Q: The target is an SRPBCC domain-containing protein from Caulobacteraceae: MAVKIEHRIGIAAPANIIWEVMFDVSAWTQWSAIYAEATGEVRFGGSLALTLALPDHPPRPVKATILDWTPDEAIHWKTKGFLMETTRYLEIEKLAETGCLFSNGEIFSGFGTRYLSRSRLRDLREGYGALGEGLKARAEALWRARADEPALAL

The starting design is a 94-residue minibinder: MSEEFEAFVRRLKERHGLEVTDEIVAEVLRNYPGKTYVVESDEDVAEIVEEFVEEHPDLPDDIREYLRRVRRRDAALAYFMYKLYKFLRERARQ

How does it sit on the target?

A: Binder K35, Y37 and V39 pair backbone to backbone with target strand residues R8, E6 and K4. The binder's helices gather around target L95, and binder D74 forms a salt bridge with target R8. All structures and binding effects here are computed, and would take experiments to confirm.

Q: With that as the template, what does M1→Q do?

A: Binder M1, at the chain's tip, has no stable target contact. The mutant scores level with the template, which stays. Glutamine only grazes target K94, probably too lightly to matter.

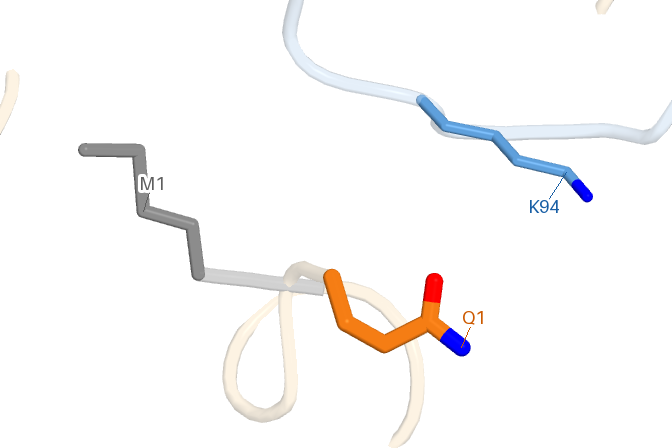
M1→Q near target K94, with the old binder overlaid on the new pose, the old side chain gray, the new one orange and the target blue. These views use one predicted model apiece and draw its polar contacts as dashes; a bond that most other predictions lack is treated as absent in the text.

Q: What about A26→L + L29→H + A76→F + L77→E?

A: In the second helix, A26 brushes target A12 and T98, while L29 lies against G10, L95 and G99 through L101. In the fifth, A76 meets target R8 and L77 meets L95. Predicted affinity is far lower, and the mutant is dropped. No reliable pose emerges. Crowding or lost hydrophobic contact could be responsible, but no single substitution can be blamed.

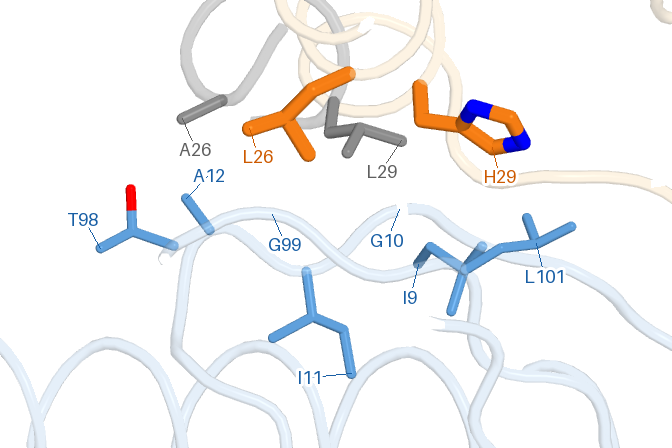
L29→H and A26→L, with target I9 through A12, T98, G99 and L101.

Q: And A76→Y alone?

A: The alanine touches only target R8. This mutant outperforms the template in silico and replaces it. Tyrosine reaches target R8, I9 and L101 and hydrogen-bonds to the G10 backbone, apparently filling space that a methyl group leaves open. Elsewhere, binder S2 gains a hydrogen bond to target E93, while binder V25, L29 and Y32 lose some packing.

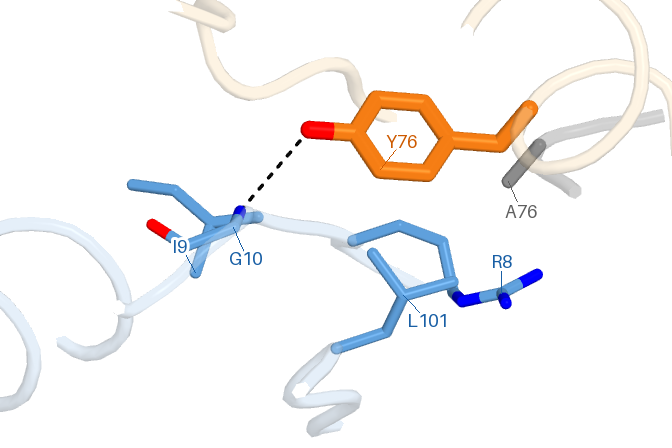
A76→Y among target R8, I9, G10 and L101.

Q: How does L29→A + Y32→I + E40→M + H56→I fare?

A: L29 rests on target G10, L95, G99 and C100. In the loops, Y32 skims target G10, E40 skims target M1, A2 and L121, and H56 has no lasting contact. The mutant scores above the template, so all four substitutions carry forward.

A29 sits against target G10 and I11, keeping a backbone hydrogen bond to K136, and M40 settles on target V3. I32 stays peripheral and I56 makes no steady contact. Binder A26 and F80 gain packing on target T98 and L101 respectively, while S2 lets go of target E93. A closer helix fit or the new hydrophobic contact may help, but their contributions cannot be separated.

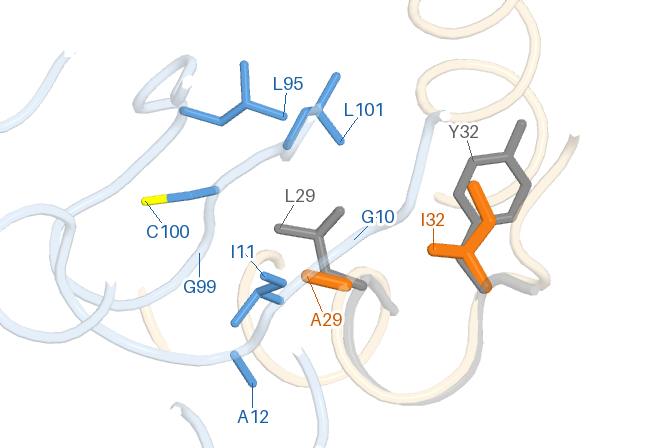
L29→A and Y32→I, with target G10 through A12, L95 and G99 through L101.

Q: What happens with V39→Y?

A: V39 pairs with the backbone of target K4. Predicted affinity is about the same, so valine stays. Tyrosine preserves the pairing and adds packing against K4, which suggests the backbone matters most here.

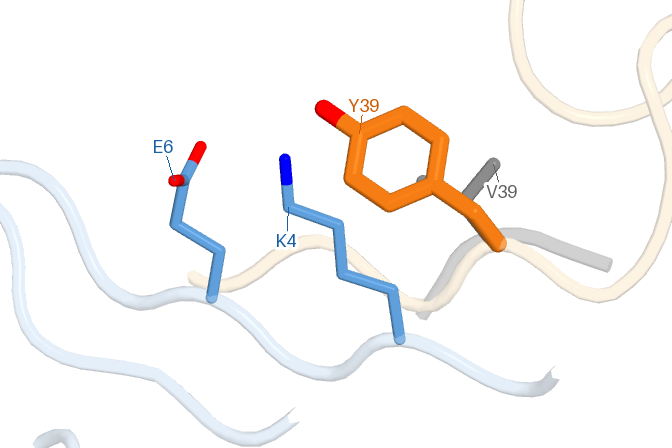
V39→Y beside target K4 and E6.

Q: And K35→R, on the same strand?

A: K35 makes a backbone hydrogen bond with target R8. The mutant scores on a par with the template and is not kept. Arginine makes the same bond, which needs neither side chain.

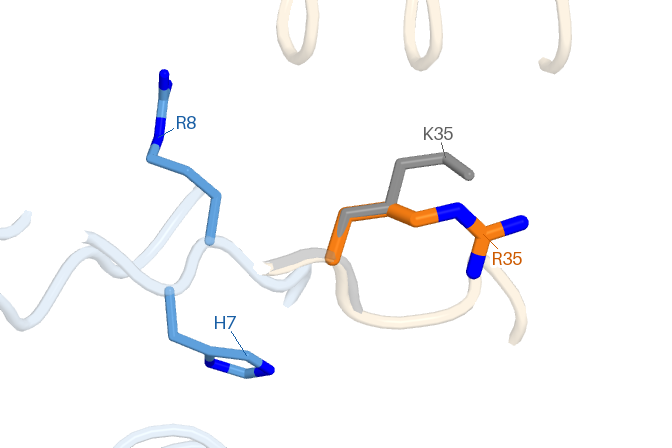
K35→R beside target H7 and R8.

Q: What does I24→E do?

A: I24 lies in the second helix without a stable target contact. The mutant and template score alike, and isoleucine remains. Glutamate finds no partner on the target either, which likely explains the tolerance.

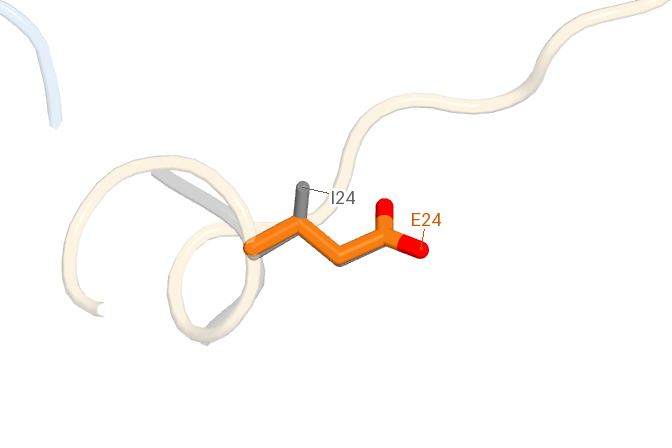
I24→E, with no target residue near enough to draw.

Q: How about I32→S?

A: This loop residue lightly touches target I9 and G10. Predicted affinity hardly moves, leaving the template in place. Serine brushes those residues and target K136, and binder S2 regains its hydrogen bond to target E93. Hydrophobic bulk seems dispensable at position 32.

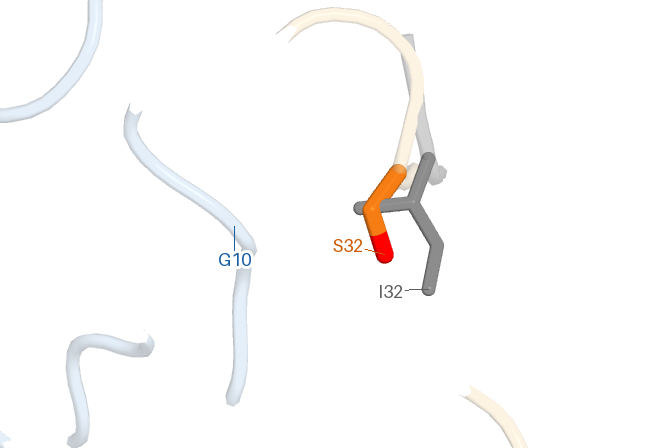
I32→S near target G10.

Q: What comes of A26→L + R30→L + V38→E + L77→V?

A: A26 contacts target T98, and R30 rests on target A12 with a backbone hydrogen bond to K136. V38 lies against target R125, while L77 grazes target E93, L95 and L101. The mutant underperforms by a wide margin in silico and is discarded, with no dependable pose to inspect. A26→L also appears in the earlier mutant that lacks one, hinting that leucine crowds this spot, though neither case isolates it.

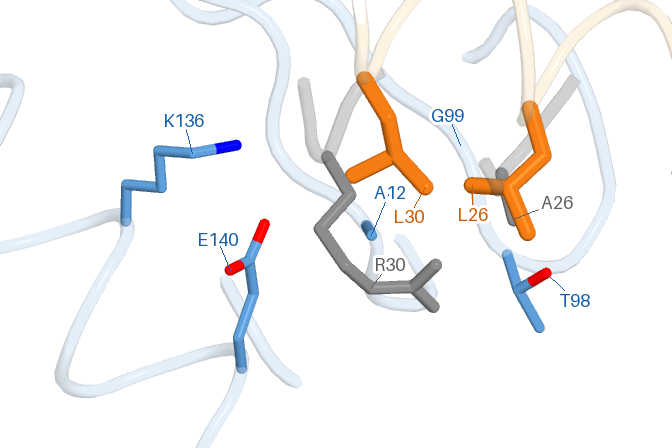
A26→L and R30→L, with target A12, T98, G99, K136 and E140.

Q: And G34→S?

A: G34, in the loop before the strand, sits at the fringe of target H7, R8, I9 and E133. The mutant scores about even with the template, so glycine stays. Serine hydrogen-bonds to target H7 and E133 and nestles against H7 and I9. Those bonds may only repay the cost of removing water from polar groups.

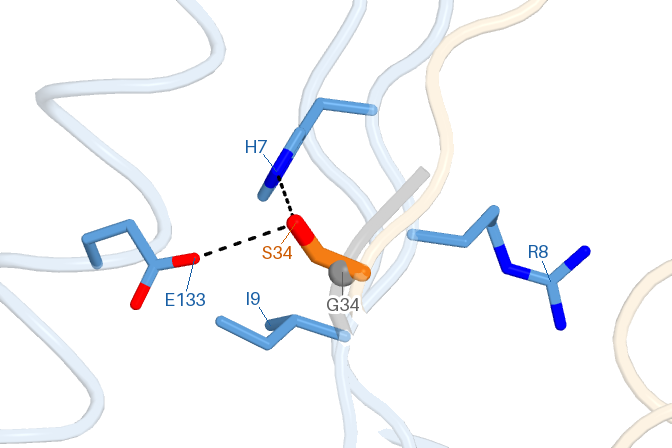
G34→S among target H7, R8, I9 and E133.

Q: What does R30→L do by itself?

A: R30 meets target A12 and bonds through its backbone to K136. Predicted affinity is essentially unchanged, and the template stands. Leucine keeps both contacts, so the charge appears unnecessary, and this substitution alone is unlikely to explain the earlier loss.

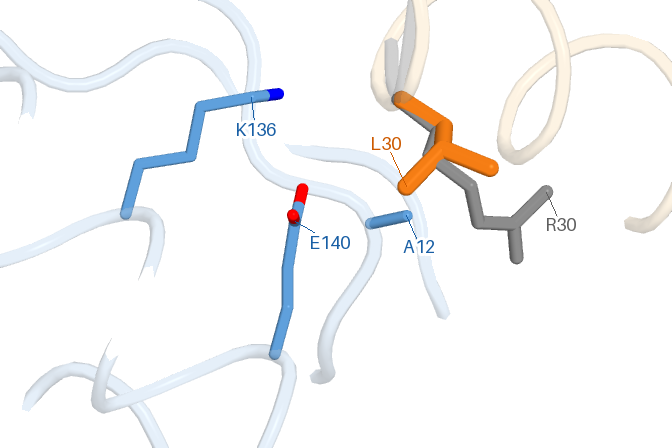
R30→L near target A12, K136 and E140.

Q: How does F5→L + K35→R + M40→E + Y76→A compare?

A: F5, in the first helix, covers target L95. K35 pairs with target R8, M40 contacts target V3, and Y76 spans target R8, I9 and L101. The mutant scores far below the template and is set aside.

L5 and R35 retain their contacts, but E40 only skims target A2 and V3, and A76 reaches just R8. Binder A29 loses its hold on target G10, I11 and K136, while I32 picks up G10. Losing the tyrosine and methionine packing is a plausible cause, since K35→R alone is neutral, though F5→L could contribute.

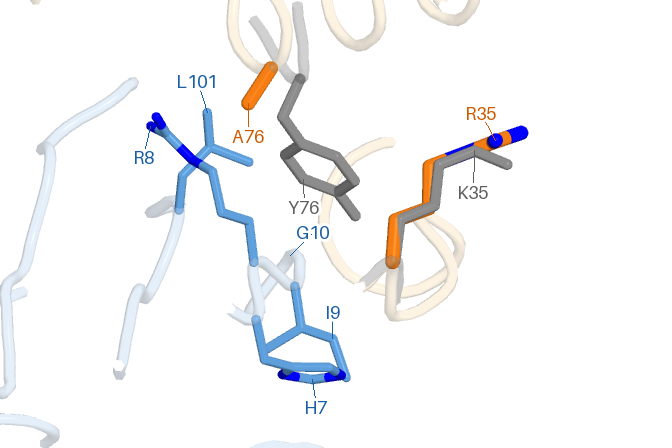
Y76→A and K35→R, with target H7 through G10 and L101.

Q: What about R71→A?

A: R71, in the fourth helix, has no persistent target contact. Predicted affinity is higher, and this mutant becomes the template. Alanine has no such contact either, so the contacts do not explain the gain.

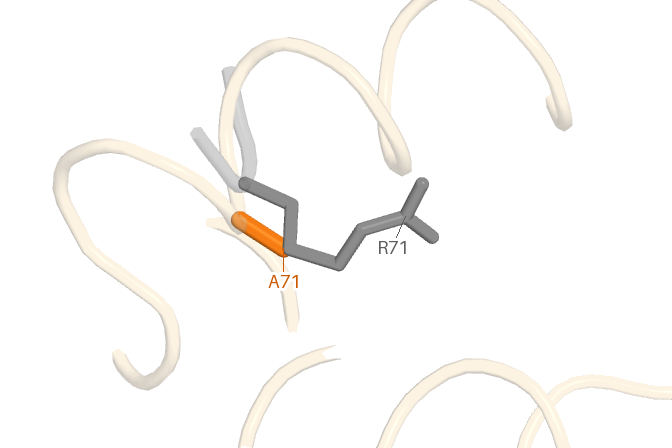
R71→A, with no target residue close enough to show.

Q: And M1→R + V38→I + D42→P + L77→K?

A: In this template, binder M1 leans on target L95, and V38 on target I5 and R125. D42, in the third helix, has no steady contact, and L77 brushes target E93, L95 and L101. The mutant matches the template in silico and is not adopted.

K77 forms a salt bridge with target E93 and lies against L101, and binder S2 also bonds to E93. I38 keeps valine's contacts and P42 gains none. However, R1 merely grazes target K94, and both it and V25 lose packing on target L95. Gains and losses may cancel.

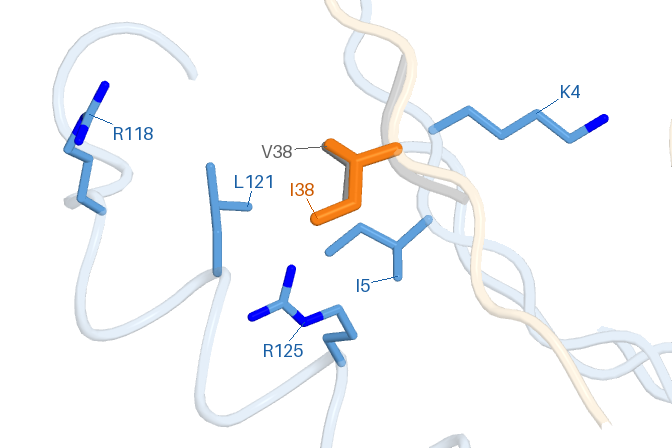
V38→I among target K4, I5, R118, L121 and R125.

Q: What happens with F5→D + D22→N + S41→D + Y76→R?

A: F5 covers target L95, D22 in the second helix meets target A96 and E97, and loop residue S41 has no stable contact. Y76 lies across target R8, I9 and L101 and bonds to the G10 backbone. Predicted affinity is much lower, so the template is retained.

D5 loses target L95, N22 only brushes target A96, and D41 remains unengaged. R76 instead forms salt bridges with target E6 and E91 and a hydrogen bond with S103, close to the like charge of K4. Binder A29 also shifts off target G10 and I11. The new polar contacts seemingly cannot replace the lost packing, though the substitutions' separate effects are unknown.

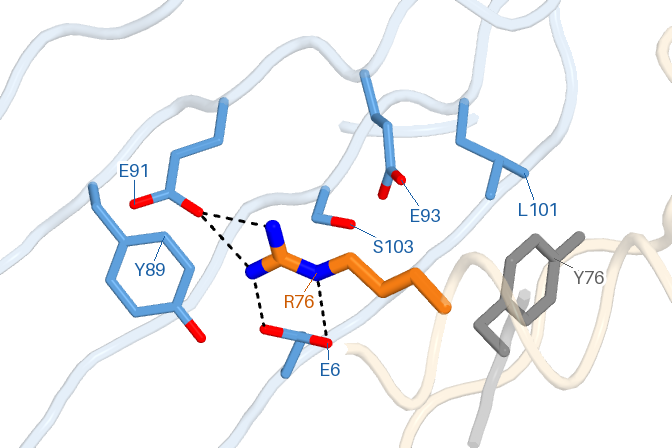
Y76→R, with the old binder overlaid on the new pose, near target E6, Y89, E91, E93, L101 and S103.

Q: What does F80→Y do?

A: F80, in the fifth helix, presses against target L95 and L101. The mutant scores much like the template, so phenylalanine stays. Tyrosine keeps both contacts, suggesting that the ring does the work and the hydroxyl adds little.

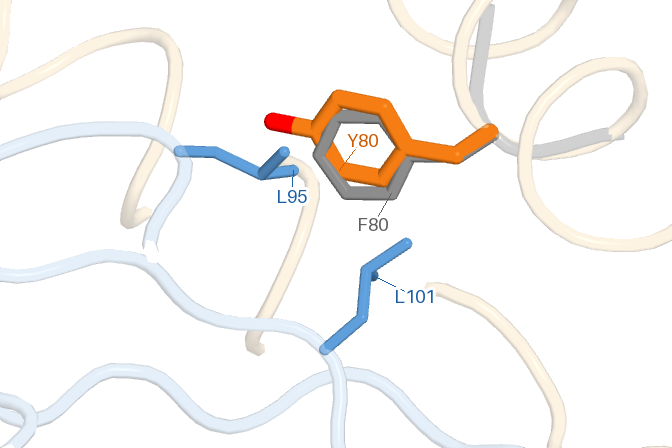
F80→Y beside target L95 and L101.

Q: Which design is best overall?

A: The template carrying L29→A + Y32→I + E40→M + H56→I + R71→A + A76→Y scores far above the start and has a confidently predicted interface. Its sequence is: MSEEFEAFVRRLKERHGLEVTDEIVAEVARNIPGKTYVVMSDEDVAEIVEEFVEEIPDLPDDIREYLRRVARRDAYLAYFMYKLYKFLRERARQ

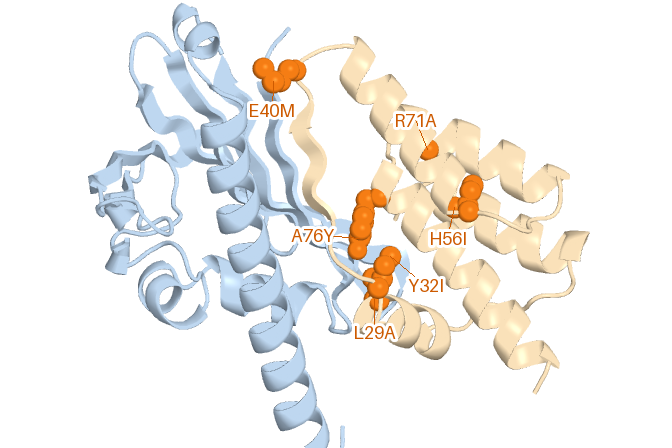
The final complex, with the target pale blue, the binder pale orange and side chains that differ from the start as orange spheres.

Q: So what does this target want from a binder?

A: The predictions favor a strand that pairs with target K4, E6 and R8 through binder positions 39, 37 and 35, with some side-chain freedom at 35 and 39. Alongside it, they favor hydrophobic cover for target L95 and L101, supplied by binder residues such as F5, V25 and an aromatic at 80. The clearest preference at the interface is tyrosine at 76, reaching target R8, I9, L101 and the G10 backbone.

Alanine at 29 and methionine at 40 are favored as part of a group, while alanine at 71 helps for reasons the contacts do not reveal. Extra hydrogen bonds from position 34 bring no clear predicted gain. On the less certain evidence of combined substitutions, the things to avoid are bulk at 26, acidic residues at the packing positions 5, 38, 40 and 77, and a small or charged residue in place of Y76.